Researcher: The target is a polyketide cyclase/dehydrase from Bacteroidota.

Target sequence: MKQYHTSVTINGTLNEVWRELTNFKSYPAWNPIVGKLEGELKEGKKISTYIVPLNNTFYPVLLRYHENRELLWQGVLGAKFLLAAKHYYRLKAVTATQTELEHGEYFTGVIAYFLPKGFVKKMELAFEQHNILLKSNIENSR

Starting binder sequence: DEIIEEILKVFLEIIFNPDKKKVVKDFLKKFNMTPEEFLEQVEKVFKKYGDEDDEDDVNFLNLIREIVKEIEQ

Predicted structure:
Amino acid sequence: MKQYHTSVTINGTLNEVWRELTNFKSYPAWNPIVGKLEGELKEGKKISTYIVPLNNTFYPVLLRYHENRELLWQGVLGAKFLLAAKHYYRLKAVTATQTELEHGEYFTGVIAYFLPKGFVKKMELAFEQHNILLKSNIENSR
Amino acid sequence: DEIIEEILKVFLEIIFNPDKKKVVKDFLKKFNMTPEEFLEQVEKVFKKYGDEDDEDDVNFLNLIREIVKEIEQ
Repeated sequence: MKQYHTSVTINGTLNEVWRELTNFKSYPAWNPIVGKLEGELKEGKKISTYIVPLNNTFYPVLLRYHENRELLWQGVLGAKFLLAAKHYYRLKAVTATQTELEHGEYFTGVIAYFLPKGFVKKMELAFEQHNILLKSNIENSR
Repeated sequence: DEIIEEILKVFLEIIFNPDKKKVVKDFLKKFNMTPEEFLEQVEKVFKKYGDEDDEDDVNFLNLIREIVKEIEQ
């Protein structure tokens, strides 16, 4: 199964990290990877997300919402039976004032096996940069 | 079936390549297929793996049908 997983420790509480993570209106100002993000945070609803490295807009559906803990979206690439991306954010408290963000993506569908390693690596590197900038945003506003 | 795997690989190319007509044309030439034969294989793959009640699955099948129509023009 093709996938990537990244993590970063952020000097902020769960709530501080969650608030910035879900502040969609701010994304164009600081996020060079997710250039625009609009929509409702409700399970079963689609959002609109512009992914800069792919120069394309996607409309993933929110599969799981657990405040201060987890977001899971599914984006369809072509067709769901062919290729779907499951994009997740998970938060864990390391201390009362430090949060670990786990951020990754795995691909499902009958053609997921054939995804080039270079594509998966490109997305991994992009979202590592995303994590660093999210961390900076949170820590600099303390 | 060996051709099923090749159909799945070309679907990956169709998904990511903006010149989808060229992708299909090159595939037809490589496997010495007519557009009709290609659509038959696509329909078999869809019947085996697809969900006729899923909008994205049906839209993809219709995209392939439209590409083939453009090739036949």

Modeller: Every structure and every change in binding described here is computed, not measured.

Researcher: The first edit is F11M, in the binder's helix 1, where the phenylalanine rests against target L82. How does it alter the interaction?

Modeller: The predicted interaction is diminished, so the starting sequence remains the working design. M11 still reaches target L82, but binder L8 loses target I111, and binder K9 and L12 both lose target F114. Trading a rigid ring for a flexible chain may change how the whole helix sits.

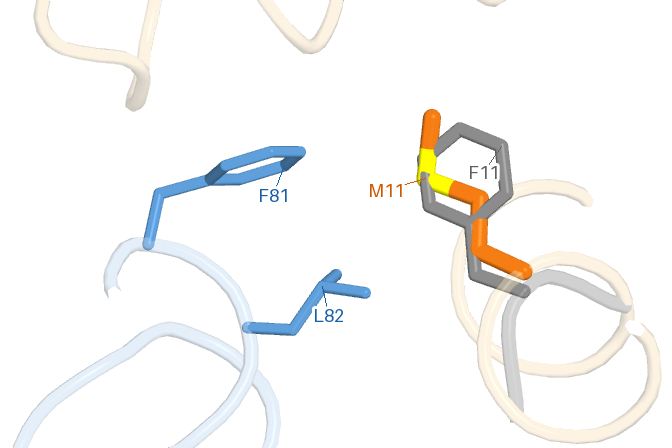
F11M beside target F81 and L82, with the old binder laid onto the new pose, the old side chain gray, the new one orange and target residues blue. In every panel, a dashed line is a polar contact in that particular model; the discussion ignores those that don't recur across predictions.

Researcher: Binder F60, in helix 4, lies against target loop residues G78, A79 and L82. Is F60T a gain or a loss?

Modeller: A large predicted loss, and F60 stays. The mutant cannot be placed on the target with confidence. Glycine and alanine leave the loop's backbone accessible to a broad ring, and a small, polar threonine probably covers too little of it.

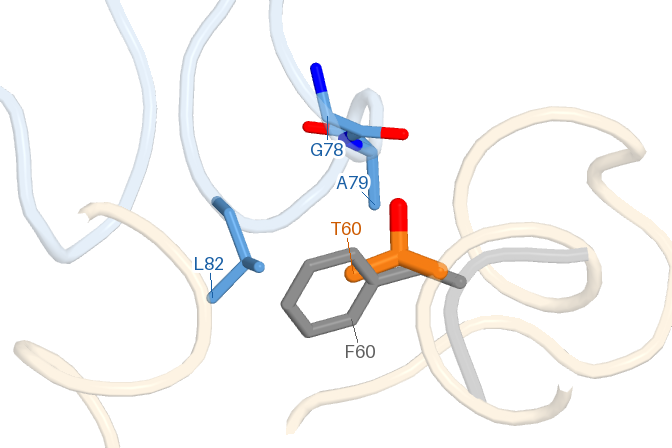
F60T laid onto the earlier design's pose, with target G78, A79 and L82.

Researcher: Binder I15, in helix 1, touches target L77, G78 and L82. If the working design acquires I15K, which way does binding move?

Modeller: Sharply downward, by the prediction, so the edit is dropped. No reliable bound arrangement emerges. Lysine would bring a charge into a hydrophobic contact, and the likely cost is shedding water with no opposite charge to compensate.

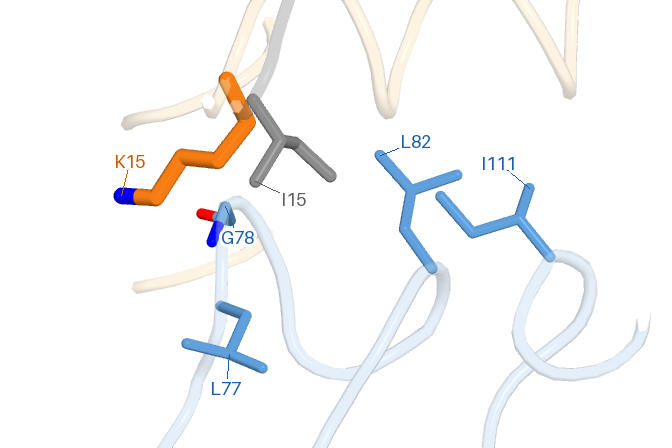
I15K laid onto the earlier design's pose, with target L77, G78, L82 and I111.

Researcher: What does I15W do, putting tryptophan where that isoleucine meets target L77, G78 and L82?

Modeller: It greatly weakens the modelled interaction, and I15 is kept. The binder's placement is again uncertain. Hydrophobic character alone seems insufficient: the space probably suits a compact side chain and cannot take a bulky double ring.

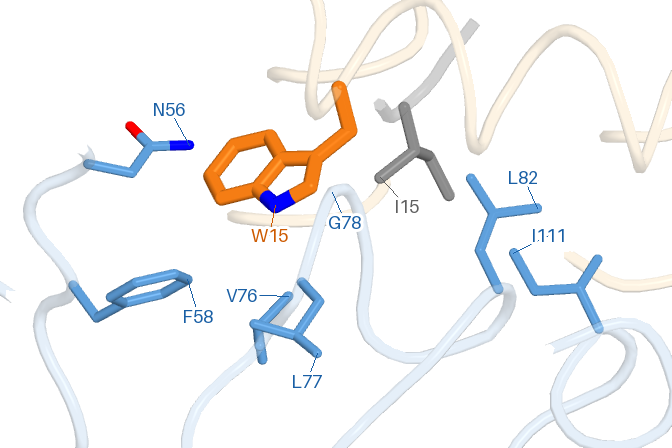
I15W among target N56, F58, V76, L77, G78, L82 and I111.

Researcher: F60I replaces the binder's ring over target G78, A79 and L82 with isoleucine. Does binding gain or lose?

Modeller: It is predicted to lose heavily, so the working design is unchanged. There is no dependable complex to inspect. Since nonpolar isoleucine fares as poorly as threonine, shape looks more important than polarity. Both lack the flat ring and branch next to the backbone, which helices tend to disfavor.

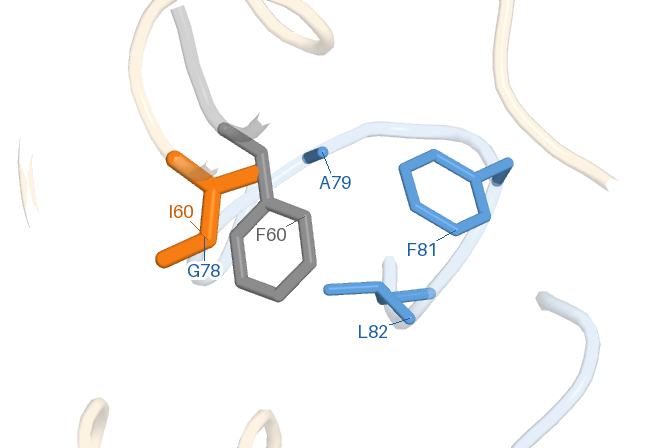
I60 in place of F60 (F60I), with target G78, A79, F81 and L82.

Researcher: Binder G50, in the loop after helix 3, only grazes target F81. Where would G50V take binding?

Modeller: Downward, the prediction says, and glycine stays. The mutant's position on the target is unresolved, so contacts offer no explanation. Glycine allows backbone angles that valine resists, and this loop may need them.

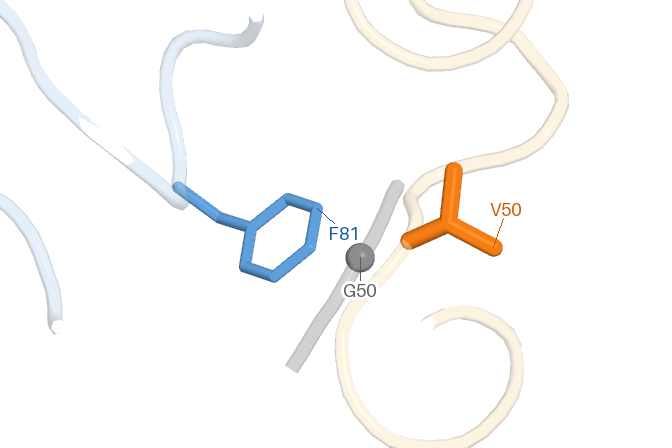
G50V near target F81.

Researcher: Binder D56, in helix 4, sits against target V76. How does D56V affect the interaction?

Modeller: The computed interaction is weaker, and the edit is set aside. Pairing two valines might seem natural, but no trustworthy docking results. This spot near the start of the helix may prefer a polar side chain that can hydrogen-bond to water or nearby backbone.

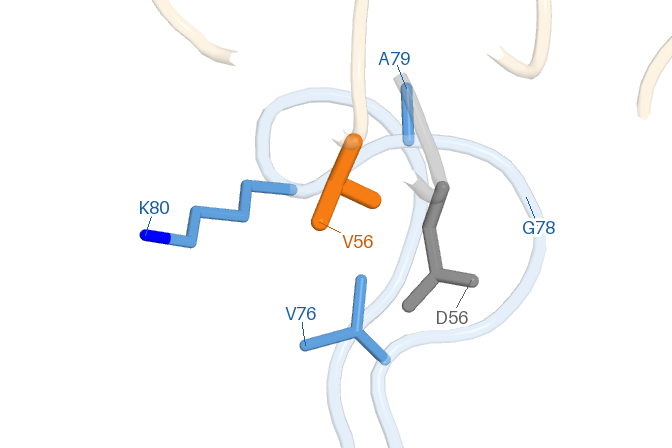
D56V with target V76, G78, A79 and K80.

Researcher: Is F60M a gain or a loss, with methionine replacing the binder ring that covers target G78, A79 and L82?

Modeller: A predicted loss, though milder than with threonine or isoleucine, and F60 is retained. The binding geometry remains uncertain. A long, unbranched methionine suits a helix and may fill some of the ring's space without supplying its flat face.

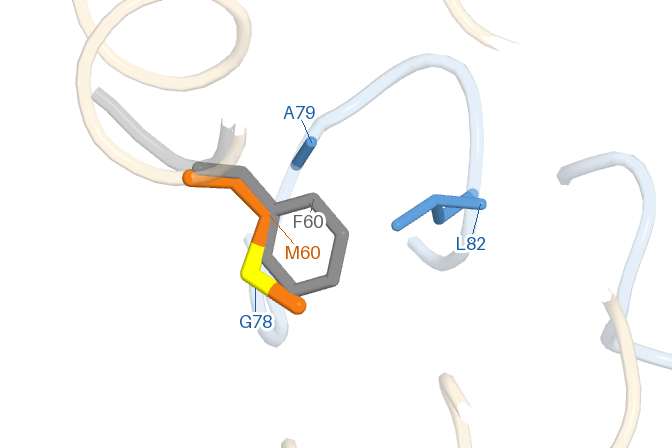
F60M with target G78, A79 and L82.

Researcher: Binder L8, in helix 1, contacts V110 and I111 on a target helix. Which direction does binding take with L8I?

Modeller: Downward is the expectation, so L8 remains. The mutant has no well-defined place on the target. The two side chains match in size and are both greasy, so isoleucine's branching closer to the backbone is the likely difficulty.

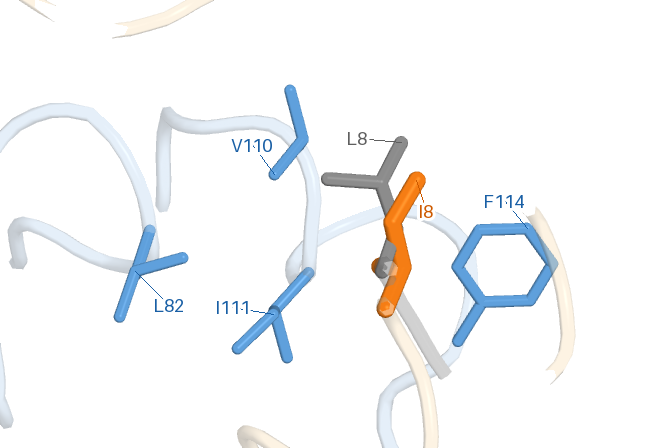
L8I with target L82, V110, I111 and F114.

Researcher: And how does L8Y alter things, at that same contact with target V110 and I111?

Modeller: It leaves predicted binding about the same and is not carried forward. Y8 keeps target V110 and trades I111 for F114. Binder F11 picks up target I111, binder V45 reaches target F81, and binder D51 forms a salt bridge with target K80. Meanwhile, binder L12 loses target F114 and binder F60 loses target G78. The interface seems to adjust around the ring, with gains and losses cancelling.

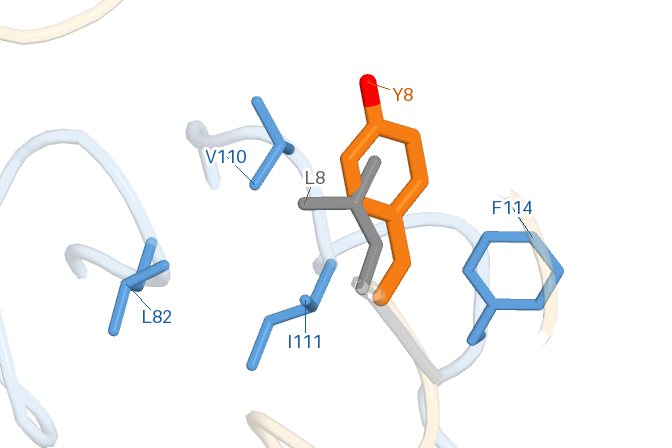
L8Y with target L82, V110, I111 and F114.

Researcher: D56S puts serine in place of the binder aspartate beside target V76. Gain or loss?

Modeller: A predicted gain, and this mutant becomes the working design. S56 gives up the V76 contact and hydrogen-bonds to the backbone of target K80, while binder D54 loses its salt bridge to that lysine. A small hydroxyl group probably fits close to the target loop, making a bond that valine's side chain cannot.

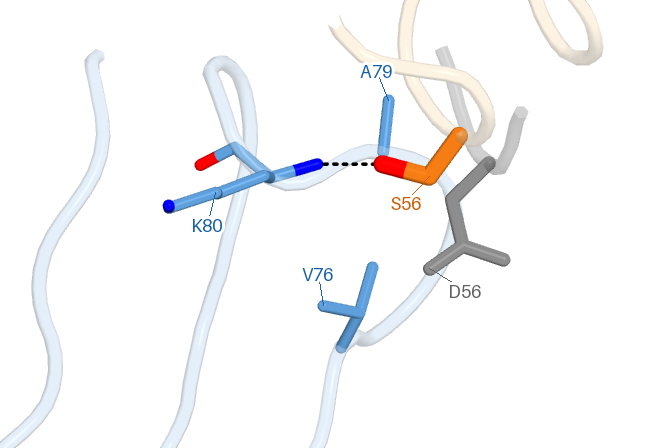
D56S with target V76, A79 and K80.

Researcher: Binder E5, in helix 1, leans on target F114. If the working design, now carrying S56, acquires E5M, where does binding go?

Modeller: Predicted binding stays roughly flat, so E5 is kept. M5 touches the same F114 and adds no new partner. Glutamate's carbon chain may already supply what little this contact needs.

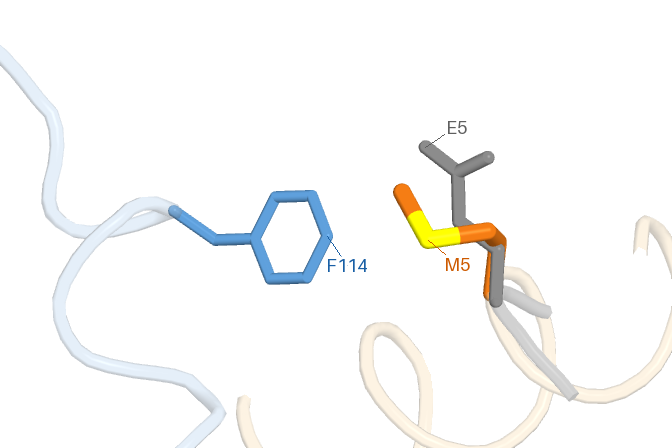
E5M beside target F114.

Researcher: In the working design, binder F16 in helix 1 meets target L83. What is the effect of F16W?

Modeller: The modelled interaction is reduced, and F16 stays. W16 makes no lasting contact with the target. The larger ring system probably cannot settle where phenylalanine does, so its extra hydrophobic surface goes unused.

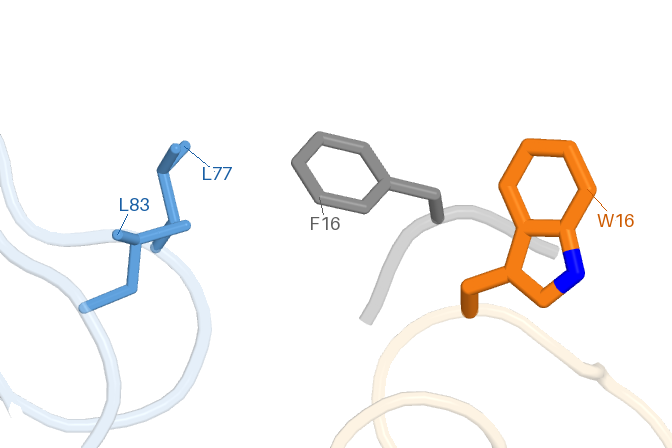
F16W with target L77 and L83.

Researcher: With S56 in place, is F60V a gain or a loss at the binder's contact with target G78, A79 and L82?

Modeller: A large computed loss, so the edit is discarded. No convincing complex is found. Valine is short and branches beside the backbone, like threonine and isoleucine, which supports the inference that this patch needs the reach and breadth of the ring.

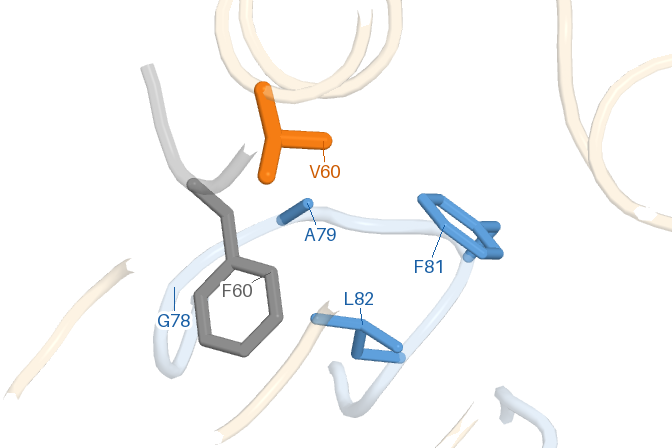
F60V with target G78, A79, F81 and L82.

Researcher: Binder L12, in helix 1, lies against target I111 and F114. Which way would L12R move binding?

Modeller: Upward, in the prediction, and R12 joins S56 in the working design. Arginine keeps both contacts and adds a hydrogen bond to the backbone of target F114. Binder F16 gains target P116, although binder E5 and K9 lose target F114 and binder L8 loses target I111. Arginine's carbon stem probably stands in for leucine while its charged tip reaches a backbone carbonyl.

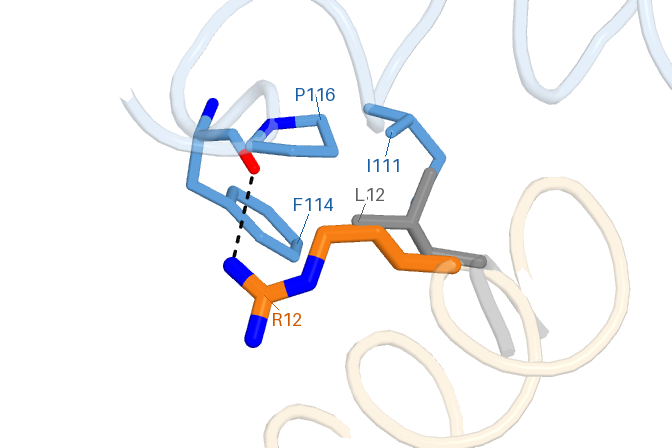
L12R with target I111, F114 and P116.

Researcher: Binder V45, in helix 3, has no persistent contact with the target. How does V45L change the interaction?

Modeller: The predicted interaction is greatly diminished, and V45 is retained. L45 does not hold on to the target either. Binder E5 regains target F114, and binder F60 gains target F81 but loses G78. Those shifts do not readily explain so large a drop. The longer side chain may disturb how the binder's own helices fit together.

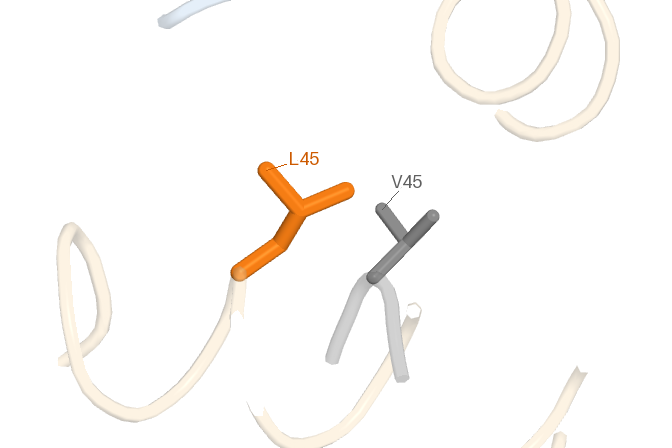
V45L in the binder, with no target residue close enough to be drawn.

Researcher: Which design comes out best overall?

Modeller: The one carrying D56S and L12R. Its predicted binding is far better than that of the starting design, and its interface is modelled with confidence.

Final binder sequence: DEIIEEILKVFREIIFNPDKKKVVKDFLKKFNMTPEEFLEQVEKVFKKYGDEDDESDVNFLNLIREIVKEIEQ

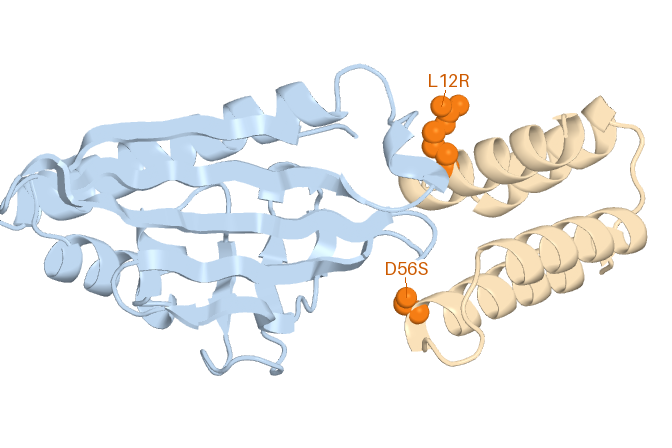
The whole final complex, with the target pale blue, the binder pale orange and the side chains changed by L12R and D56S as orange spheres.

Researcher: What does this target want from a binder?

Modeller: The predictions favor closely fitted hydrophobic side chains around the target's stretch from L77 to L83. Binder F60 covers target G78, A79 and L82, and binder I15 meets target L77, G78 and L82. Position 60 does best with phenylalanine's ring and position 15 with compact, nonpolar isoleucine. Phenylalanine is also preferred at binder position 11, against target L82, and at 16, which in the final complex touches target L83, L115, P116 and F119. Binder F46 and Y49 rest on target F81, and binder D57 hydrogen-bonds to the backbone of target K80 and F81, though no edit tests those three.

Around that core, the predictions favor polar groups that reach the target's backbone: a small serine at binder position 56 for target K80, and a long arginine at 12 for target F114. Binder position 5 tolerates methionine and position 8 tolerates tyrosine, neither with a clear benefit.

Within the binder, they disfavor replacing the ring at 60, especially with a short branched residue, and putting charge or bulk at 15. They also weigh against methionine at 11, tryptophan at 16, isoleucine at 8, valine at 50 or 56, and leucine at 45, even though V45 makes no steady contact with the target.